# Shaping a minibinder for a DUF3024 protein

The target is a DUF3024 domain-containing protein from Alteromonadales. Its binding site combines helices, strands and loops, offering aromatic rings, scattered charges and a largely hydrophobic C-terminal tail.

Target sequence: MKITNVVKDSVNQEASDLINNTLKPRYIKHEIENNFSNQLFDISLKWRGSSLYFLAKYNCVAENAISPTFESKFARLVFVGDNRFNLSYMRHTDKWFELHSGLSSKECFKAIEAQPYFVV

Starting minibinder, 70 residues: MEEAIREMVYRQLKIAMKLYGLKKESEVFNNPKYKKLVEKRVKLLIRGLYEGRDEEELKEALKIADEIFS

Structure prediction before any mutation:
């Protein structure tokens, strides 16, 4: 099902607001008290056709870490028409699992905010 | 709720493994040095996620981490 630019722009703005107002303040830590530095440094969005992906971006500044930076996709909204989306999370096995079908964008974002499946 | 928290804990395990360049869980659990190092990292990540919030969810997450690394 093809998403219109009007719906896409509206959903993108809602998703951006969730990221900037809730997810980043909640999960991106700047405090020195952690001996293992804050690994998460950004949360962003990517559209692929009618699907919206949430990405978490990590780095490690500790000298004993051997990984530079990496991304993980942690949420996916697939447009299915009538302003409805199927919401998936990324399982630790690197497979998408569809948790909820036929949700409004607001319902999707509330789930991303509240459900442990989406904690990054 | 328990299933969701368990998936989150495994995500933290995967993140910790990537930080150390480990690709398989066997590399963690079959090496006592990595097992201890990765367990410590996973628990620190979890505590950071829940600092001052959702105390019951934090307790469950740490319990699951203990089970995984037992």
């Amino acid at each position: 099902m093809k998403i219109t630019n009007v719906v896409k722009d509206s959903v993108n703005q809602e998703a951006s607001d969730l990221i900037n107002n809730t997810l980043k303040p909640r999960y991106i830590k700047h405090e020195i008290e952690n001996n293992f530095s804050n690994q998460l440094f950004d949360i962003s969005l990517k559209w692929r056709g009618s699907s919206l992906y949430f990405l978490a971006k990590y780095n490690c500044v500790a000298e004993n870490a051997i990984s530079p930076t990496f991304e993980s996709k942690f949420a996916r909204l697939v447009f299915v028409g009538d302003n409805r989306f199927n919401l998936s999370y990324m399982r630790h096995t690197d497979k998408w699992f569809e948790l909820h079908s036929g949700l409004s964008s607001k319902e999707c974002f509330k789930a991303i905010e509240a459900q442990p499946y989406f904690v990054v | 709720m328990e299933e969701a928290i368990r998936e989150m804990v495994y995500r933290q395990l995967k993140i910790a493994m990537k930080l150390y360049g480990l690709k398989k869980e066997s590399e963690v659990f079959n090496n006592p040095k990595y097992k201890k190092l990765v367990e410590k990292r996973v628990k620190l990540l979890i505590r950071g996620l829940y600092e001052g919030r959702d105390e019951e969810e934090l307790k469950e997450a740490l319990k699951i981490a203990d089970e995984i690394f037992s």

The binder meets the site mainly through its first and third helices. All structures and binding outcomes here are computed, not measured. Each trial makes substitutions in the incumbent, the best design so far, and is compared with it.

## 1. What do A4T and E7K do together?

Prediction: Modelled binding is greatly reduced. In the starting binder, Ala4 rests against target Pro116 and Tyr117, while Glu7 forms a salt bridge with target Arg91 and hydrogen bonds with Tyr89 and His92. The variant cannot be placed reliably. Charge reversal beside Arg91 is a plausible cause, though the larger threonine could contribute.

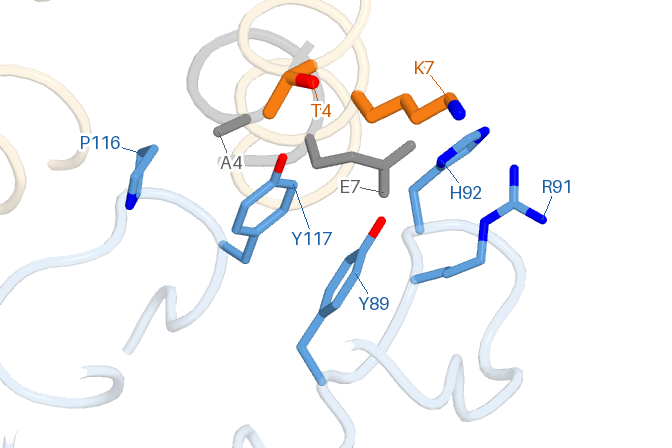
E7K and A4T near target Arg91, His92 and Tyr117, with old side chains gray, new ones orange and target residues blue. Each close-up shows one of several predicted models, with close polar atoms joined by dashes; the discussion ignores those that don't recur across predictions.

## 2. How does R41N fare?

Prediction: Computed binding is essentially unchanged, so the incumbent stays. Asparagine lies against target Phe36, as this third-helix arginine does. Hydrogen bonds from the binder's first helix to target His92 and Met90 disappear without evident cost.

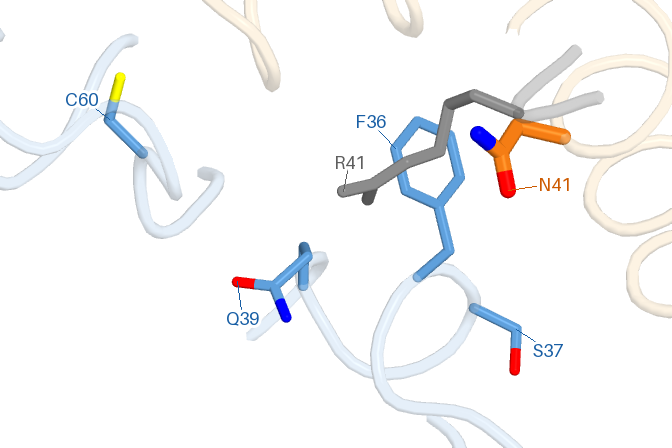
R41N beside target Phe36 and Gln39.

## 3. What happens with M1I and E7T?

Prediction: The pair sharply reduces predicted binding. Binder Met1 originally touches target Pro116, and the variant has no dependable pose. Short, neutral threonine cannot reproduce Glu7's salt bridge to target Arg91, which may matter, but the two effects are not separated.

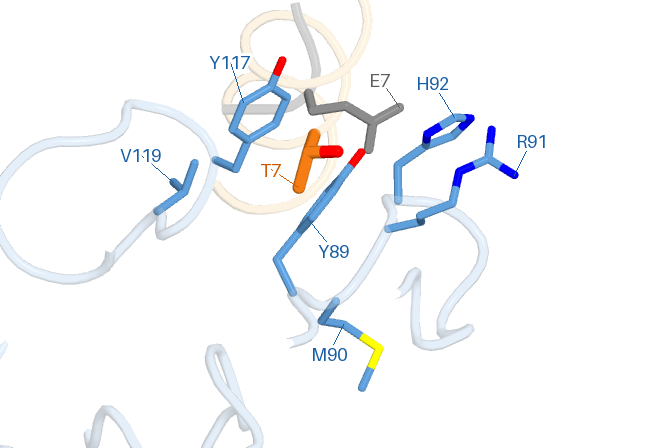
E7T near target Tyr89, Arg91 and His92.

## 4. What is the effect of G21I with R41S?

Prediction: Expected binding is reduced. In the incumbent, loop residue Gly21 makes no lasting target contact and Arg41 meets target Phe36. The variant's placement is uncertain. Isoleucine might strain a loop suited to glycine, but the contacts do not settle this.

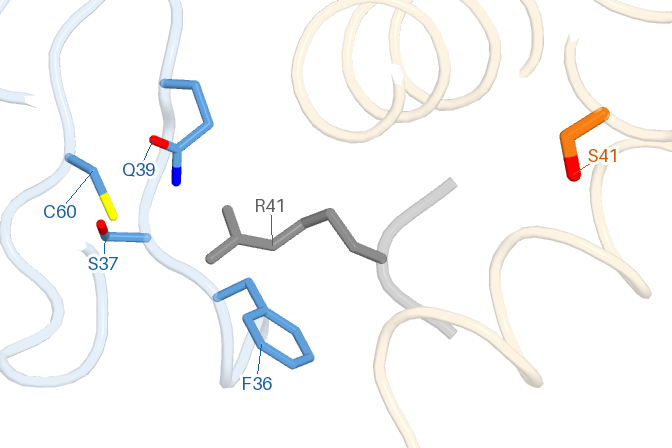
R41S near target Phe36 and Gln39, with the variant laid onto the earlier design's pose.

## 5. How do R41V and L49V affect binding?

Prediction: Binding is reduced in the model. Binder Arg41 touches target Phe36, and Leu49 nestles against target Tyr27, Val119 and Val120, but neither valine keeps a steady contact. The binder shifts, and its Arg11 changes hydrogen-bond partners. Valine may be too short here, or poorly suited to the helix.

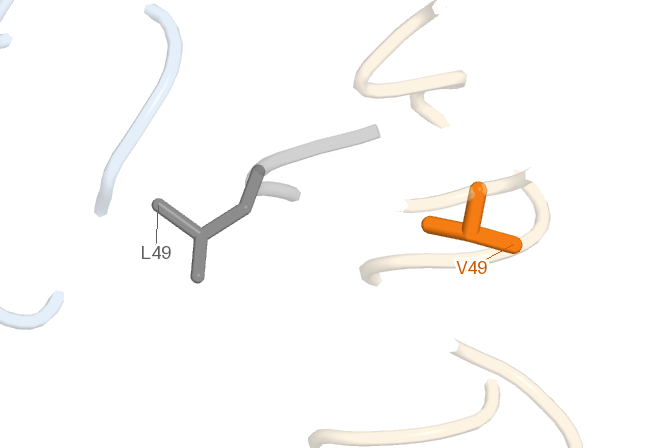
L49V with the old binder laid onto the new pose and no target residue close enough to draw.

## 6. What does E51V do?

Prediction: Modelled binding stays about the same, and the substitution is not kept. Neither glutamate nor valine at this binder loop position engages the target consistently.

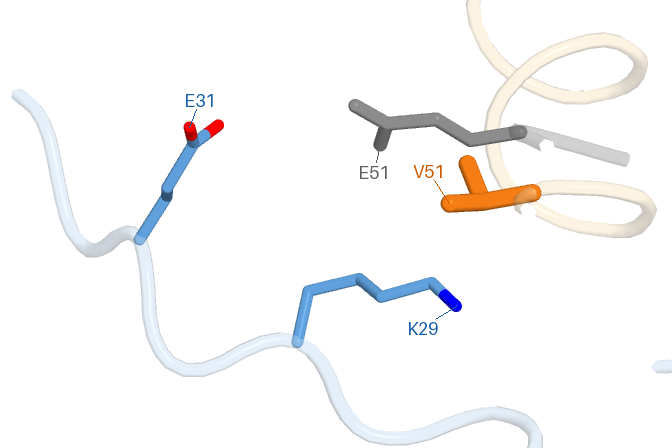
E51V near target Lys29 and Glu31.

## 7. What follows from L19E and R41L?

Prediction: Computed binding is greatly reduced. Binder Leu19 normally lies against target Gln39 and Phe70, and Arg41 against target Phe36. No reliable arrangement emerges for the variant. Placing a charge against Phe70 could be costly, although R41L may share the responsibility.

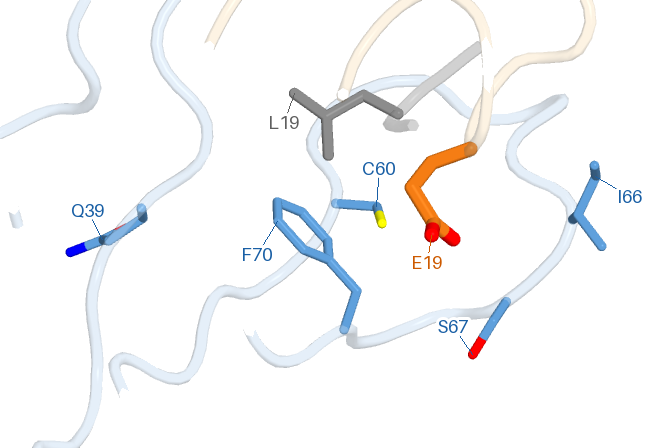
L19E beside target Gln39 and Phe70.

## 8. How do I15W and L49F fare?

Prediction: Modelled binding is improved, and both substitutions enter the incumbent. Binder Trp15 keeps isoleucine's contact with target Tyr58 and adds Asn38 and Phe70. Binder Phe49 trades target Tyr27 and Val120 for Ala114, Gln115 and Pro116 while retaining Val119, and binder Leu45 picks up Val120. Broader packing may explain the gain, but this trial cannot credit either ring alone.

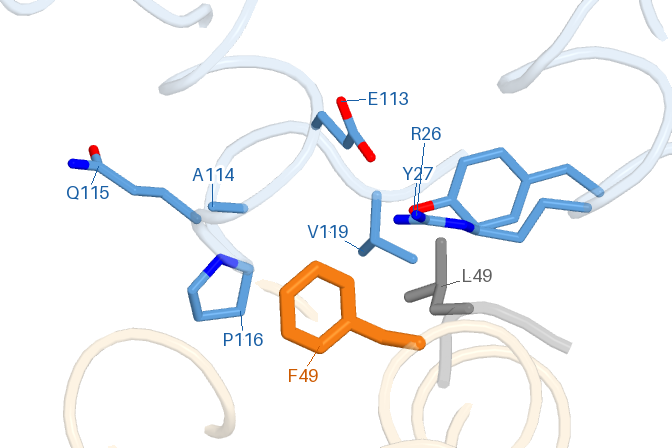
L49F near target Ala114, Pro116 and Val119, with the old binder laid onto the new pose.

## 9. What do Y10Q and G48A do together?

Prediction: They improve expected binding and are carried forward. Binder Gln10 touches target His92 as tyrosine does. Where binder Gly48 only grazes target Arg26, alanine settles against Tyr27 and His30. Binder Arg41 also gains a hydrogen bond to target Val120's backbone. Alanine may fill a small gap and steady the helix, though its contribution is not isolated.

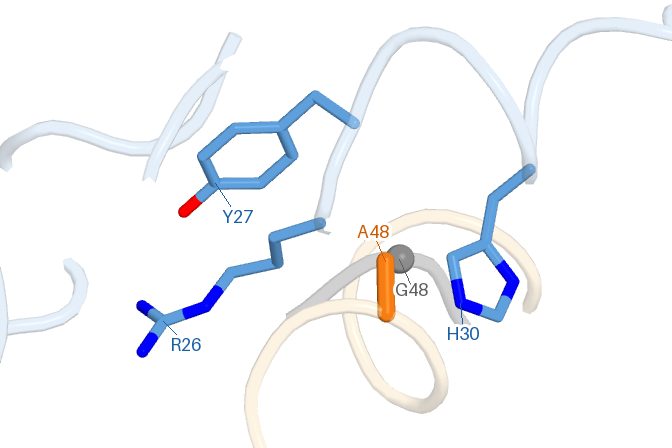
G48A beside target Arg26, Tyr27 and His30.

## 10. What happens with Q10K and F49Y?

Prediction: Computed binding is reduced. Lysine preserves binder Gln10's contact with target His92. Binder Tyr49 adds hydrogen bonds to the backbone of target Ile112 and Gln115 and touches Glu113, but lacks phenylalanine's contact with Val119. Extra hydrogen bonds do not guarantee a better design.

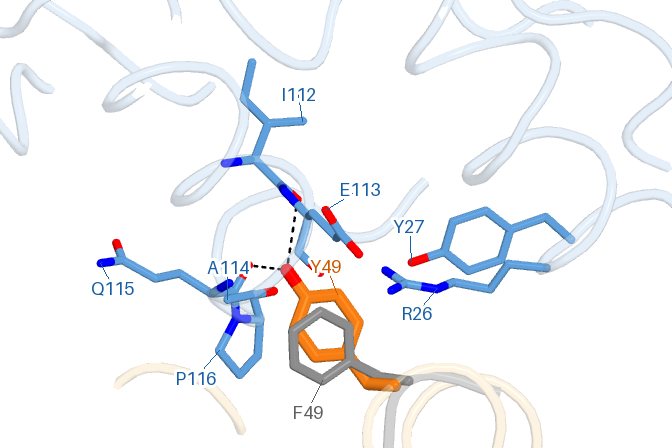
F49Y near target Ile112, Glu113 and Gln115.

## 11. What does F49Y do alone?

Prediction: It greatly reduces modelled binding. Tyrosine keeps phenylalanine's packing partners and hydrogen-bonds to the backbone of target Ala114 and Gln115, so the contacts do not explain the loss. Perhaps the hydroxyl makes the side chain too long to sit comfortably.

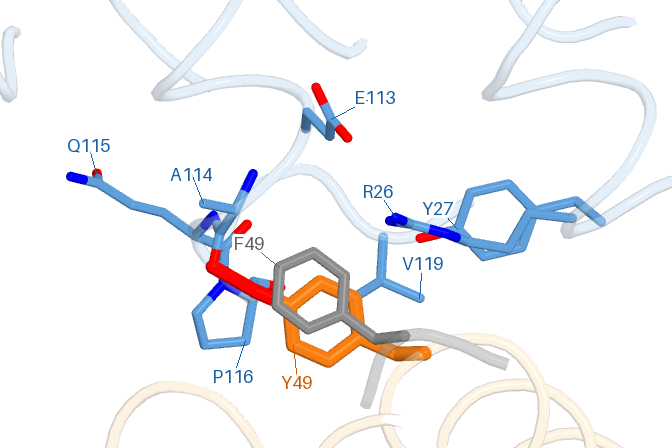
F49Y beside target Ala114, Gln115 and Val119.

## 12. How does F49H compare?

Prediction: Expected binding is roughly unchanged, and the binder keeps Phe49. Histidine still meets target Ala114, Pro116 and Val119, adding hydrogen bonds to Arg26, Tyr27 and Ala114's backbone. A compact polar ring seems acceptable, suggesting that tyrosine's difficulty involves shape more than polarity alone.

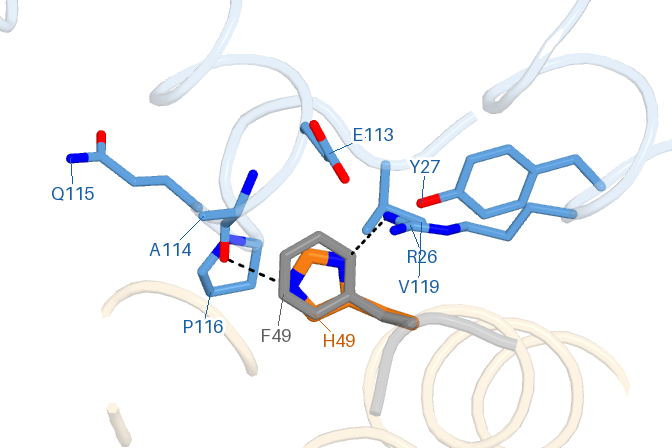
F49H near target Arg26, Tyr27 and Ala114.

## 13. What is the effect of E7K with K14R?

Prediction: There is a large reduction in computed binding. Binder Lys7 touches only target Tyr117, giving up glutamate's links to Tyr89, Arg91 and His92. Binder Arg14 rests on His92 but lacks lysine's salt bridge to target Asp94. Losing either charge pair could contribute.

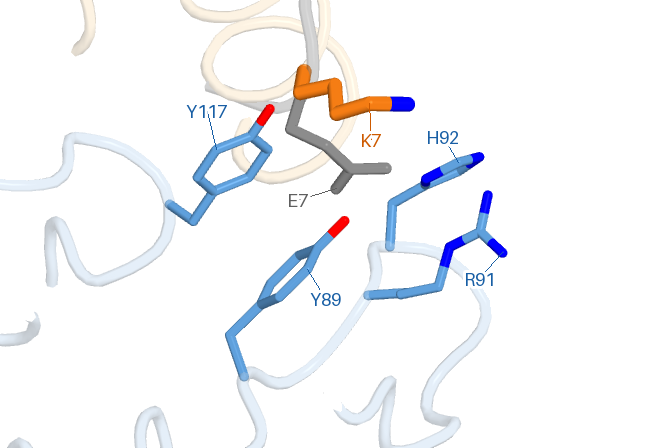
E7K near target Tyr89, Arg91, His92 and Tyr117.

## 14. How do K40R and R41M affect binding?

Prediction: They leave modelled binding about the same and are not retained. Binder position 40 goes from no steady contact to brushing target Asn34. Binder Met41 lies on target Phe36, replacing arginine's salt bridge to Glu31 and hydrogen bond to Val120. Those polar links therefore appear replaceable.

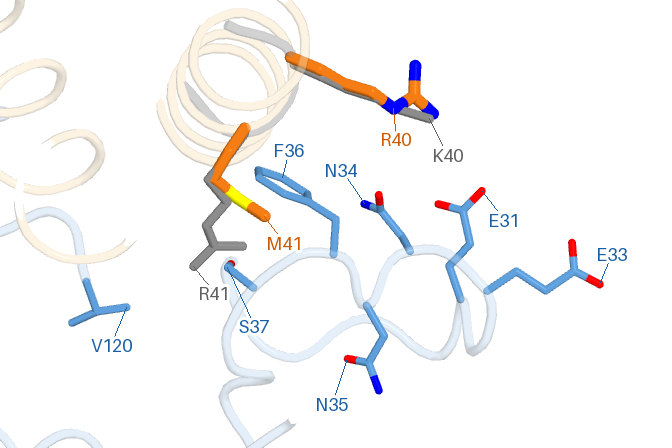
R41M and K40R near target Glu31, Asn34, Phe36 and Val120.

## 15. What does the reversion W15I do?

Prediction: Computed binding is improved, and isoleucine returns to the incumbent. By this stage binder Trp15 touches only target Phe70, whereas isoleucine reaches both Tyr58 and Phe70. Binder Ile5 regains target Pro116, and binder Gln12 hydrogen-bonds to target Val119's backbone. The smaller side chain may let the first helix seat better, which also suggests that L49F drives the gain in trial 8.

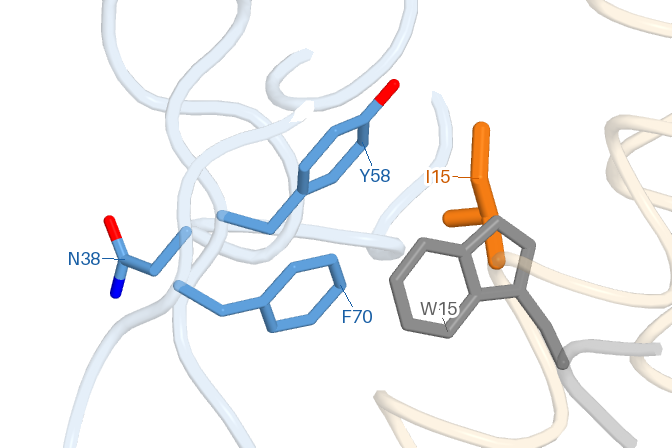
W15I beside target Asn38, Tyr58 and Phe70.

## 16. How does R53P fare?

Prediction: Expected binding is sharply reduced. Binder Arg53 sits in a loop near the like-charged target Arg26. Proline removes that pairing but makes no stable contact itself. Binder Leu44 loses target His30 and Asn34, and binder Ala48 also leaves His30. Proline's restricted backbone may reshape the loop and disturb the adjoining helix.

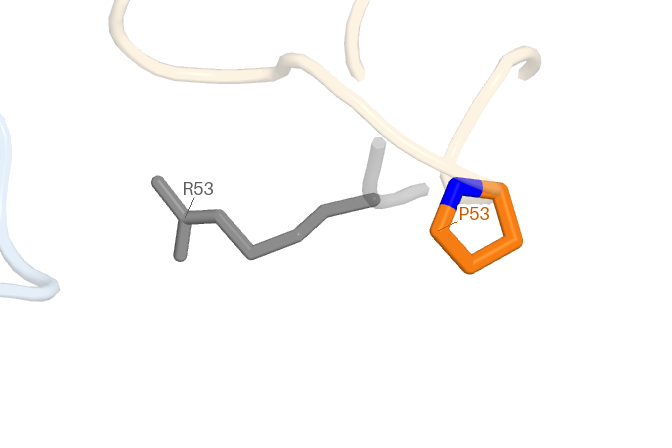
R53P with the old binder laid onto the new pose and no target residue near enough to show.

## 17. What does Q10K do alone?

Prediction: Modelled binding is effectively unchanged, so glutamine stays. Both side chains touch target His92. Elsewhere, binder Leu37 gains target Phe36 while binder Leu44 loses target His30 and Asn34. This tolerance points to F49Y as the likelier cause of the reduction in trial 10.

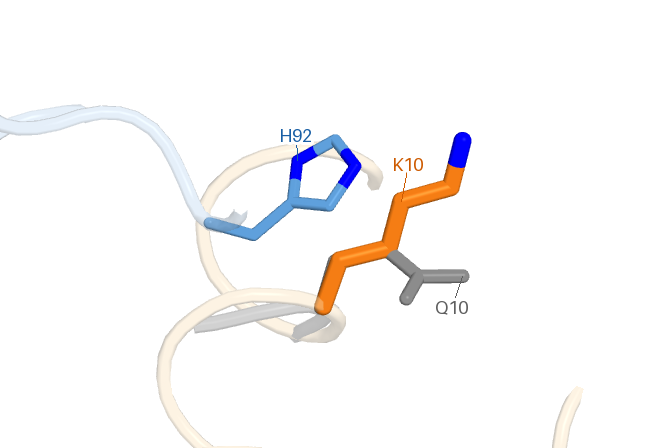
Q10K beside target His92.

## 18. What follows from E7Y and M8V?

Prediction: The pair reduces computed binding. Binder Tyr7 lies against target Tyr89 and Tyr117 and hydrogen-bonds to Met90's backbone, but forfeits glutamate's bonds to Arg91 and His92. Binder Val8 keeps target Val119 without methionine's reach to Pro116. Either loss could be responsible.

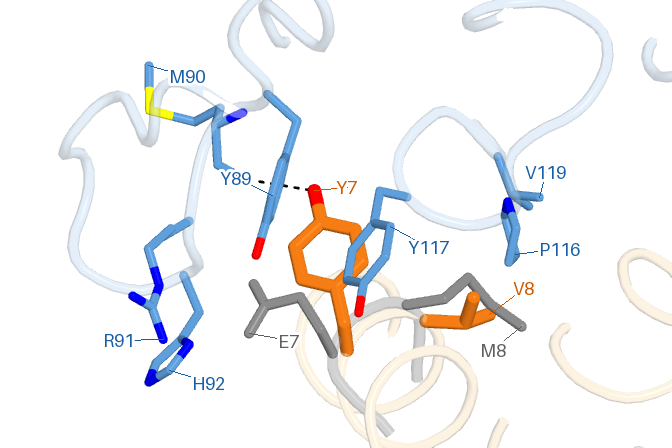
E7Y and M8V near target Tyr89, Arg91, Pro116 and Val119.

## The final design

The best design is the incumbent from trial 15. It carries Y10Q, G48A and L49F, with a confidently modelled interface and predicted binding greatly improved over the start.

Final sequence: MEEAIREMVQRQLKIAMKLYGLKKESEVFNNPKYKKLVEKRVKLLIRAFYEGRDEEELKEALKIADEIFS

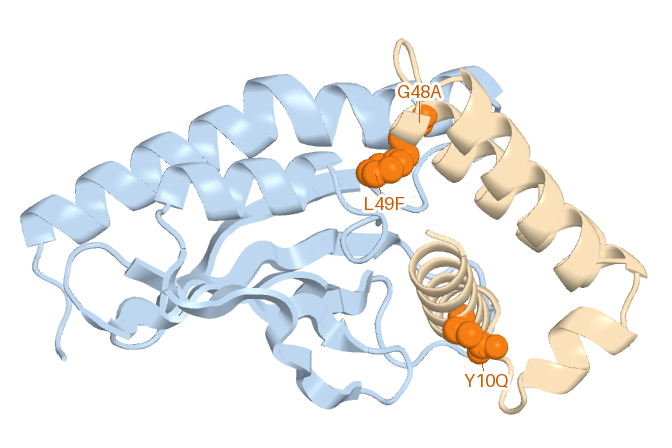
The final complex, with the target pale blue, the binder pale orange and side chains that differ from the start as orange spheres.

## What this target wants from a binder

On the binder's first helix, the predictions favor glutamate at position 7, facing target Arg91 and His92. Every variant replacing it fares worse, although each carries a second substitution. Binder Arg11, never varied, hydrogen-bonds to the backbone of target Met90, Tyr117 and Val119. Hydrophobic residues flank this polar center: binder Ala4, Ile5 and Met8 cover the target's tail, while binder Ile15 and Leu19 meet target Tyr58 and Phe70. Isoleucine is preferred to tryptophan at 15.

On the third helix, the favored design places alanine at 48 against target His30 and phenylalanine at 49 against the tail, with histidine a comparable alternative at 49. Binder positions 10, 40, 41 and 51 tolerate some variation.

The predictions argue against tyrosine at binder position 49 and proline at 53. Paired substitutions also suggest avoiding a positive charge at 7, a negative charge at 19 and a side chain as short as valine at 49.